Student: A phenylalanine sits on a helix of our target, an acylphosphatase from Bacillaceae, right where a 74-residue minibinder is modelled to dock.

The target sequence is: MKYVRIHVRGRVQGVGFRFFTQQLAMEHHVFGWVRNEDDGSVLIEATADDQDMKNFITQIKQGPSRFAKVQEADVTKLKGDPGFTSFGIKG

The starting binder is: MTEEEKIFLILIKVAEAVDSNDEAEKTGDKEKIAKNRKIFREAIEALKEIKRKSKSAKVRLKAKMAIYLIKQFL

In silico complex, binder last:
């Protein structure tokens, strides 16, 4: 199991990014959440098996929707087990 | 237009409504909240029709997953 924080910058708010990220997470068996940040970026915390996490991160970097333009995606490995059982959208 | 393209267009409208609904709740815009809920319900109905008619297992699964996610906003 991998636990990561992904901080996404670019044209990523107001373009359906959070909803399509949630859909992508379900397709890749990823649990966690996605949130808009006050500075126009998007923050994700996610847990998944190694291969599912790799596939999820790759798709996030490509942009989960046609209207999103991901310019930067900083991935940080986190320690512990947060116990996520679903993938939710936070404000 | 392919079934996958139809689903994608529906989901674009849903994604816009999710972002709009987030803002409408912050500002107390009851008319926008109601408009967005109508969009979610119409999207679910359109996806159910695609799921019922499609001969593709992949398309039916995509529609089923989308319905599940949209219901979380109702």
């Amino acid at each position: 199991m991998k636990y990561v924080r992904i901080h996404v910058r670019g044209r990523v708010q107001g373009v359906g990014f959070r909803f399509f990220t949630q859909q992508l997470a379900m397709e890749h068996h990823v649990f966690g959440w996605v949130r808009n940040e006050d500075d126009g970026s998007v923050l994700i915390e996610a847990t998944a098996d190694d291969q599912d996490m790799k596939n999820f991160i790759t798709q996030i970097k490509q942009g989960p929707s046609r209207f999103a333009k991901v310019q930067e995606a900083d991935v940080t490995k986190l320690k512990g087990d947060p116990g996520f059982t679903s993938f939710g959208i936070k404000g | 237009m392919t079934e996958e393209e139809k689903i994608f267009l529906i989901l674009i409208k849903v994604a816009e409504a999710v972002d709009s609904n987030d803002e409408a709740e912050k500002t107390g815009d009851k008319e926008k909240i109601a408009k967005n809920r109508k969009i979610f319900r119409e999207a679910i109905e359109a996806l159910k029709e695609i799921k019922r008619k499609s001969k593709s297992a992949k398309v039916r699964l995509k529609a089923k997953m989308a319905i599940y996610l949209i219901k979380q906003f109702l």

How do they meet?

Tutor: That phenylalanine is target F19. Binder L11, V14 and A15 reach it from helix 1, and F73 from helix 3. Helix 1 also lies against target F20, R66 and F67, while binder D19 and D22 form salt bridges with target R18. Helix 3 crosses target Q22, Q23 and M26. These structures, and every outcome we discuss, reflect a computer prediction rather than a laboratory measurement. We compare each mutant with the template, meaning the best design so far.

Student: What does A15V do in the binder?

Tutor: This mutant is predicted to bind far more weakly. The alanine nestles against target G16, F19 and F20, and with valine there is no reliable placement of the binder. The likely reason is space: the helix comes so close to the target that a methyl group fits and a branched side chain doesn't. The template keeps A15.

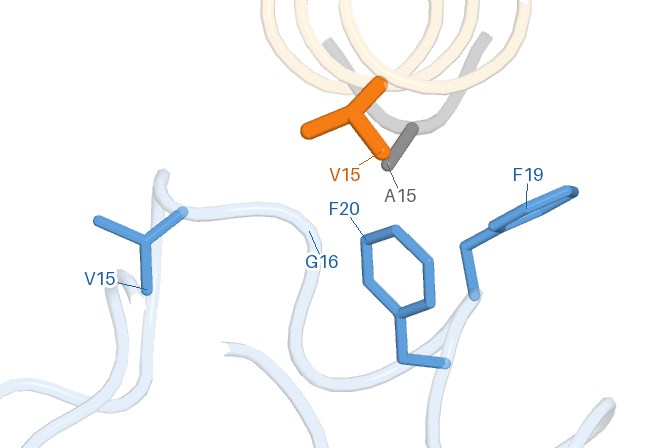
Binder replacement A15V, with the old side chain in gray, the new one in orange, and target V15, G16, F19 and F20 in blue. The close-ups each come from a single predicted structure, whose polar contacts are dashed; only those that persist from model to model count as bonds in the text.

Student: And D19Y?

Tutor: It is expected to hurt badly, so D19 stays. The aspartate touches target G14, hydrogen bonds to the backbone of target V15 and G16, and pairs with target R18. The tyrosine mutant has no dependable docked position. A small carboxylate suits a loop offering backbone NH groups beside an arginine, and a bulky neutral ring probably cannot substitute.

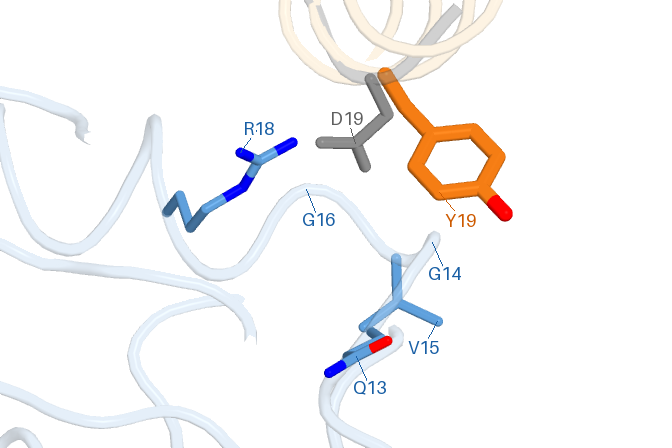
Binder D19Y, laid onto the template's pose, with target Q13, G14, V15, G16 and R18.

Student: How does E16F fare?

Tutor: The mutant is predicted to bind much more tightly. The glutamate makes no lasting contact with the target, whereas the phenylalanine rests against target V15 and F67. Both are nonpolar loop residues, so the ring plausibly extends the interface over greasy surface that a charged side chain leaves unused. This mutant becomes the template.

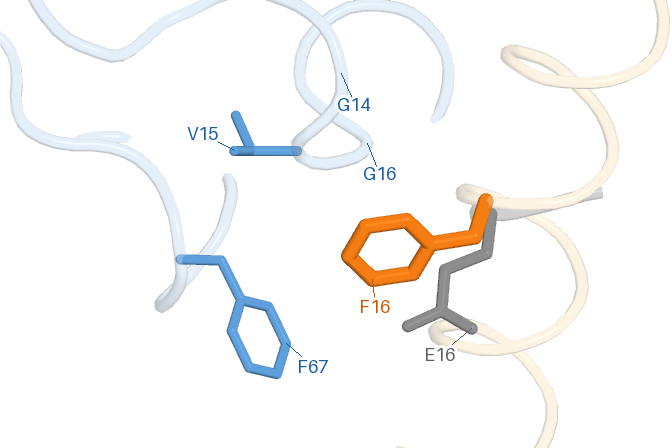
Binder E16F with target G14, V15, G16 and F67.

Student: What about a phenylalanine nearby, V14F?

Tutor: That is predicted to impair binding severely. Binder V14 lies against target F19, and with the replacement the complex no longer takes a trustworthy shape. I infer that the gap beside the target's ring is too narrow for another ring. The valine remains.

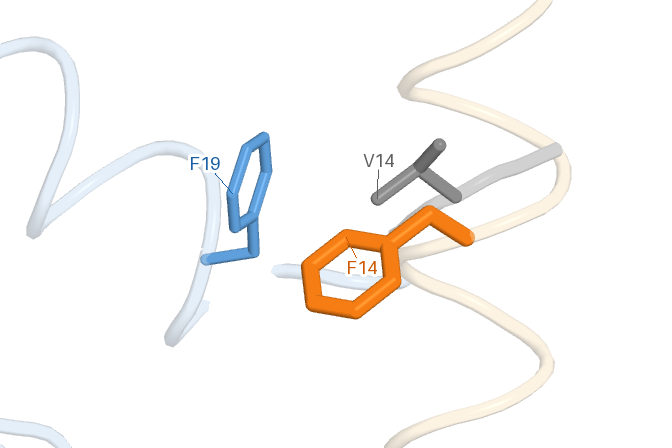
Binder V14F beside target F19.

Student: What happens with D19Q?

Tutor: Binding is predicted to be far weaker, and the template is unchanged. The aspartate's bonds to the target loop and R18 give way to an uncertain docking. Glutamine can still hydrogen bond, but it is longer and uncharged. Together with the tyrosine mutant, this suggests that the site needs aspartate's charge, its short reach, or both.

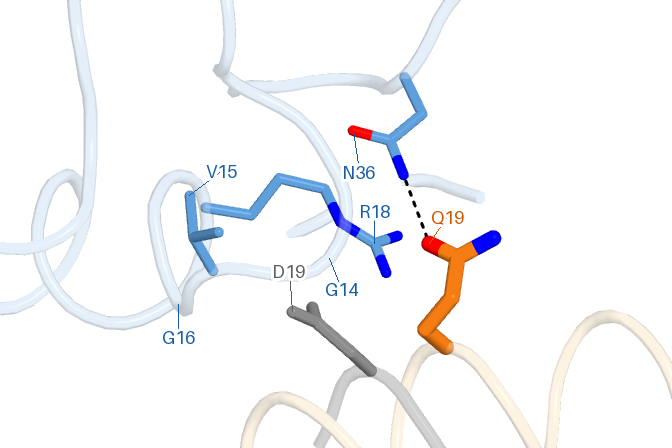
Binder D19Q with target G14, V15, G16, R18 and N36.

Student: Over on helix 3, what does F73H do?

Tutor: It is expected to help. Histidine keeps the phenylalanine's contacts with target F19 and I89 and adds a hydrogen bond to target Q22. This spot mixes nonpolar side chains with an amide, so a flat ring carrying polar nitrogens seems a better match. H73 joins F16 in the template.

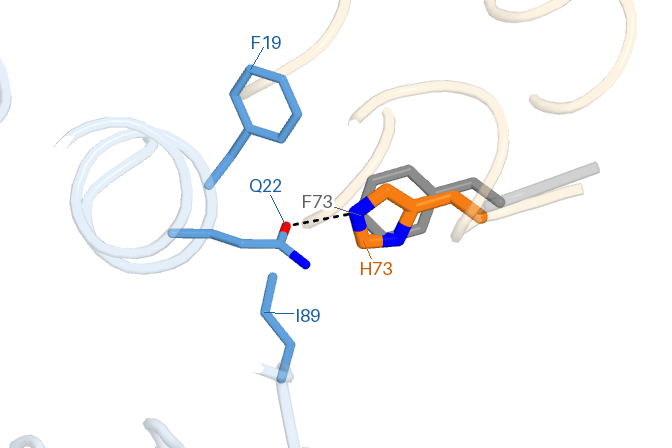
Binder F73H with target F19, Q22 and I89.

Student: And L11F?

Tutor: This mutant is predicted to bind much more weakly. Leucine sits against target F19 and F20. Phenylalanine touches both and also reaches target Q23, while binder V18 gains contact with target F19. Those contacts don't explain the loss, though the rigid ring may strain the fit. Touching more of the target need not mean a better design, and L11 stays.

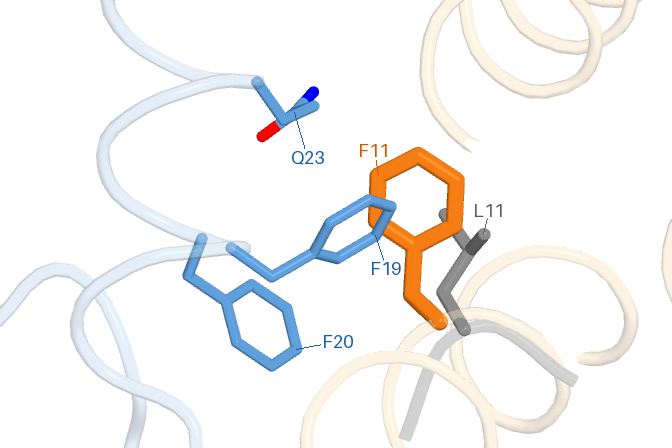
Binder L11F with target F19, F20 and Q23.

Student: What comes of F8E?

Tutor: It is predicted to improve binding. The phenylalanine leans on target F20 and R66, while the glutamate only grazes F20, and binder I12 now meets that same ring. Perhaps removing the bulk lets helix 1 settle better. A negative charge near target R66 could also contribute, although this mutant shows no salt bridge there. The template now carries F8E+E16F+F73H.

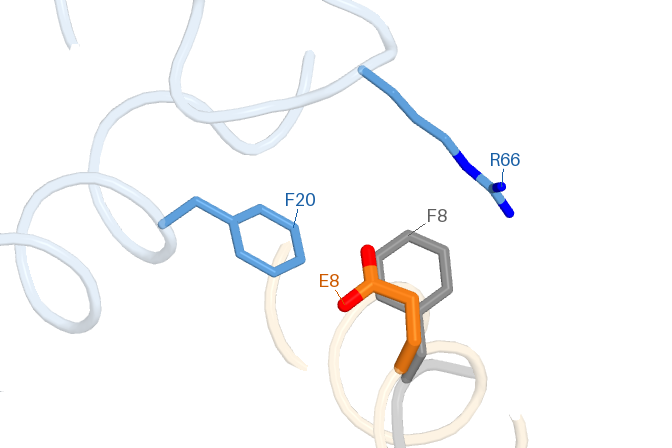
Binder F8E with target F20 and R66.

Student: How about I67V?

Tutor: Predicted binding is about the same. Neither side chain at this helix 3 position holds a contact with the target, so trimming a methyl group takes nothing directly from the interface. The template retains I67.

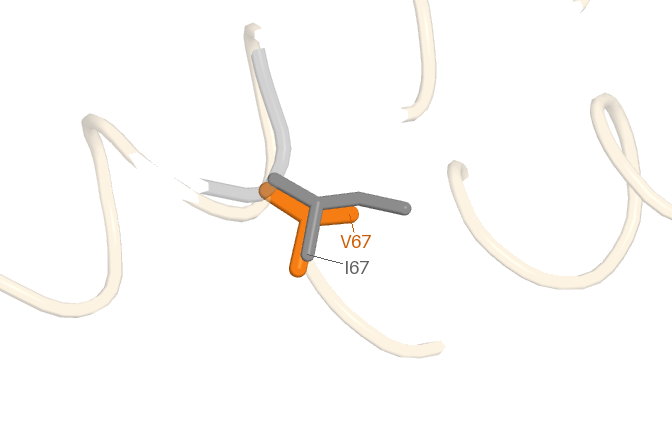
Binder I67V, with no target residue near enough to be drawn.

Student: And A43G, in helix 2?

Tutor: It is expected neither to help nor to hurt. Alanine and glycine both stay clear of the target. Elsewhere, binder A15 loses its contact with target G16, without evident cost. Glycine generally destabilizes helices, but no penalty shows here. A43 is kept.

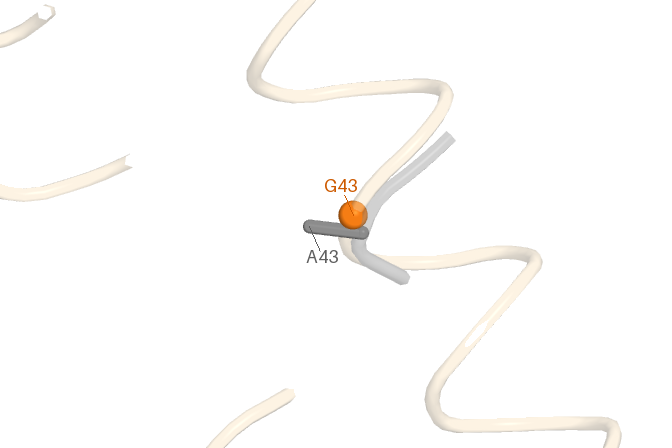
Binder A43G, with no target residue within drawing range.

Student: What does V14R do?

Tutor: Arginine is expected to hurt greatly. Valine's contact with target F19 gives way to a complex that cannot be placed with any certainty. Arginine can stack on aromatic rings, but here its length probably causes crowding, and its charge would be costly to bury. The template keeps V14.

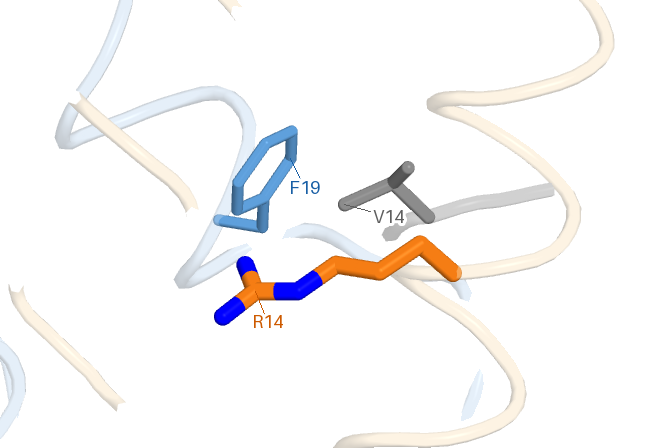
Binder V14R beside target F19.

Student: What about I12V?

Tutor: No real change in binding is predicted. Valine reaches target F20 and F67 just as isoleucine does, so the extra methyl group appears dispensable. With no advantage to the replacement, I12 stays.

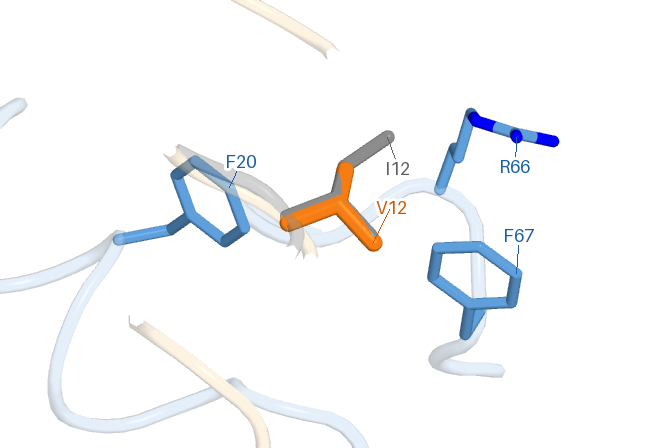
Binder I12V with target F20, R66 and F67.

Student: How does V14L turn out?

Tutor: It is predicted to bind far more weakly and is not carried forward. Leucine still touches target F19, as valine does, but binder I12 loses target F20. A longer side chain may prop the helix away from the target. Since leucine is nonpolar too, the fault it shares with phenylalanine and arginine looks like size or shape.

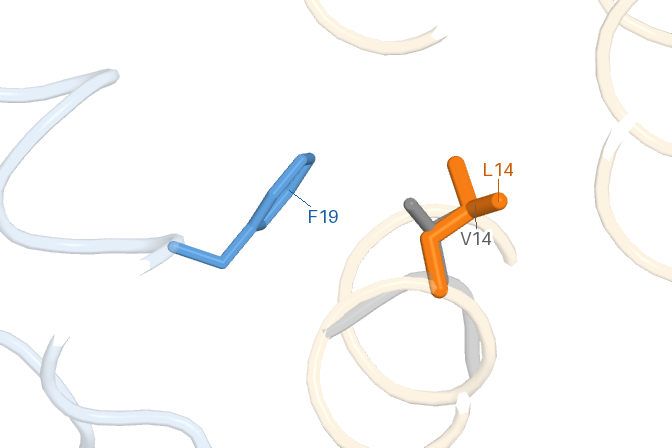
Binder V14L beside target F19.

Student: And Y68W?

Tutor: The mutant is predicted to bind about as well as the template. Either ring lies against target M26, whose flexible, sulfur-containing side chain suits aromatic partners. A salt bridge also appears between binder E8 and target R66, with no overall benefit. Y68 remains.

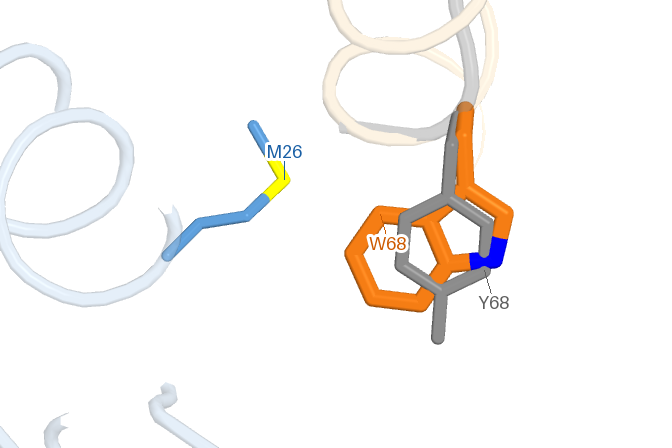
Binder Y68W beside target M26.

Student: What is the effect of L9I?

Tutor: It is expected to make little difference. Leucine only brushes target R66, and isoleucine has no persistent target contact. Such a glancing touch seems to contribute little, and the template keeps L9.

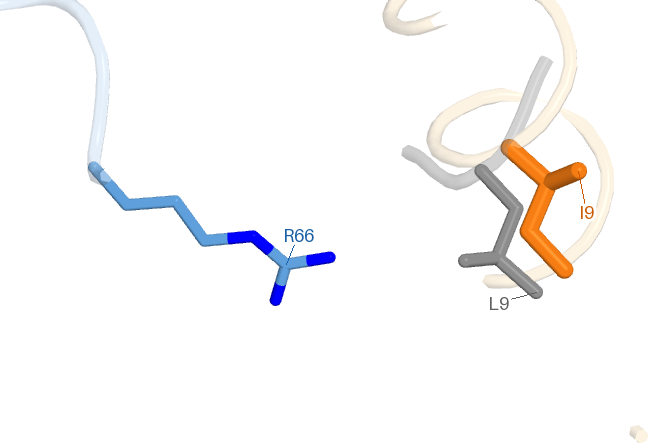
Binder L9I near target R66.

Student: What happens with I12A?

Tutor: Predicted binding holds roughly level. Isoleucine meets target F20 and F67, while alanine keeps only F67. Together with I12V, this suggests that the position tolerates smaller side chains. It also cautions against crediting the F8E gain to the contact between binder I12 and target F20, which disappears here without clear harm. I12 stays.

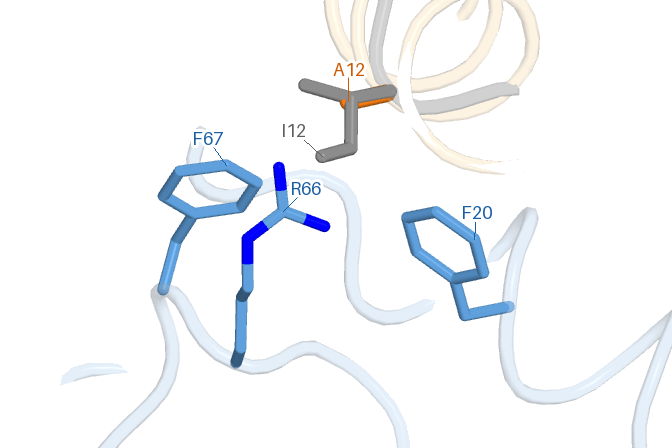
Binder I12A with target F20, R66 and F67.

Student: And A15I?

Tutor: That replacement is predicted to impair binding sharply. Alanine's close fit against target G16, F19 and F20 is lost, and no convincing arrangement takes its place. As with valine, a larger branched side chain probably collides with the target. The alanine is retained.

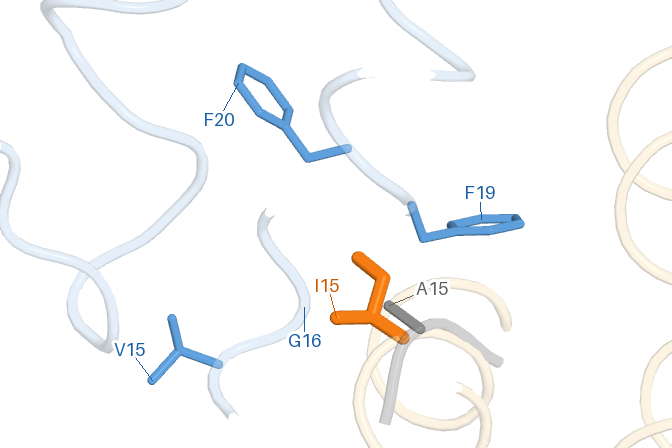
Binder A15I with target V15, G16, F19 and F20.

Student: How does V14T compare?

Tutor: It is expected to leave binding essentially unchanged. Threonine preserves valine's contact with target F19. It has nearly the same size and branches at the same carbon, with a hydroxyl in place of a methyl. That supports shape mattering more here than strictly nonpolar character. The template still has V14.

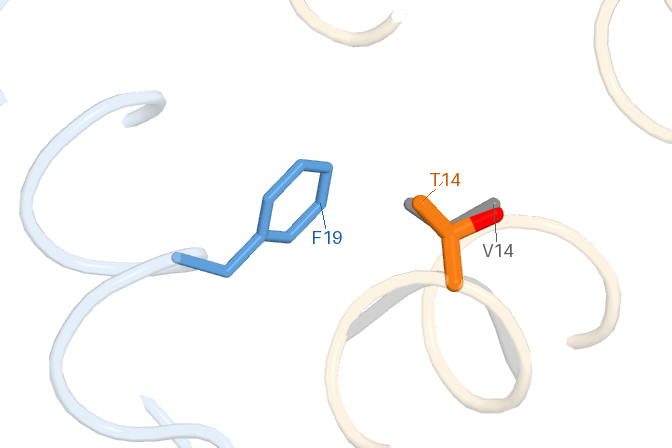
Binder V14T beside target F19.

Student: What about E8D?

Tutor: Binding is predicted to be much the same, so E8 stays. Glutamate's faint touch on target F20 disappears with aspartate, and binder Y68 loses contact with target M26. Either acid serves, which suggests that the advantage over phenylalanine comes from shedding the ring or adding negative charge rather than from a specific contact.

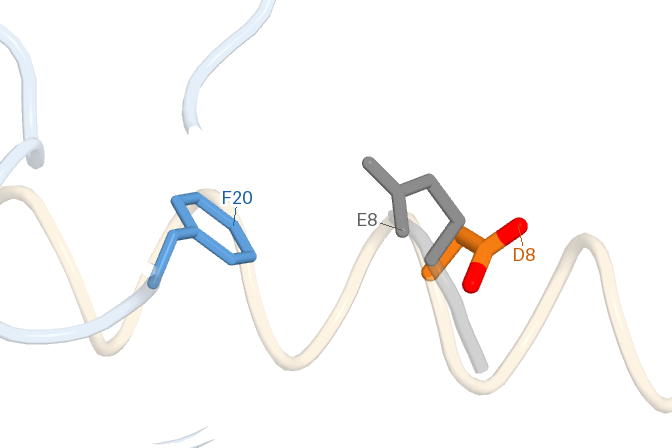
Binder E8D near target F20.

Student: Which design comes out best overall?

Tutor: The template carrying F8E+E16F+F73H. It is predicted to bind far more tightly than the starting binder, and its interface is modelled with confidence.

Its sequence is: MTEEEKIELILIKVAFAVDSNDEAEKTGDKEKIAKNRKIFREAIEALKEIKRKSKSAKVRLKAKMAIYLIKQHL

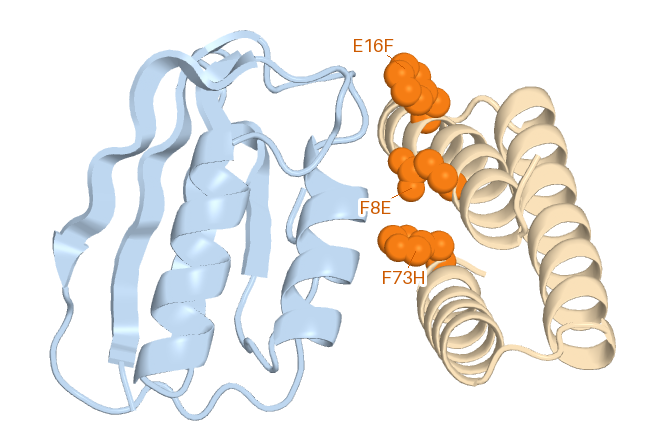
The whole final complex, with the target in pale blue, the binder in pale orange, and the side chains changed by F8E+E16F+F73H as orange spheres.

Student: So what does this target want from a binder?

Tutor: The predictions favor a closely fitted helix over target F19 and F20, with leucine at binder position 11, a small branched residue such as valine or threonine at 14, and alanine at 15. Binder V18 adds to that surface. Beside it, they favor aspartate at binder position 19, bonding to the backbone of target V15 and G16 and pairing with target R18. Binder D22 also pairs with that arginine, though no mutant tests it or V18.

Around this core, they favor phenylalanine at binder position 16 to cover target V15 and F67, histidine at 73 to meet target F19 and I89 while hydrogen bonding to Q22, and an acid rather than phenylalanine at 8. Binder M65, Y68 and L69 cover target M26. Of these only Y68 is varied, and tryptophan does about as well. Binder position 12 can shrink as far as alanine.

What the predictions disfavor is extra bulk at binder positions 11, 14 and 15, and a larger, neutral residue in place of binder D19. They reward keeping that snug center and matching the side chains around it to the neighboring target surface.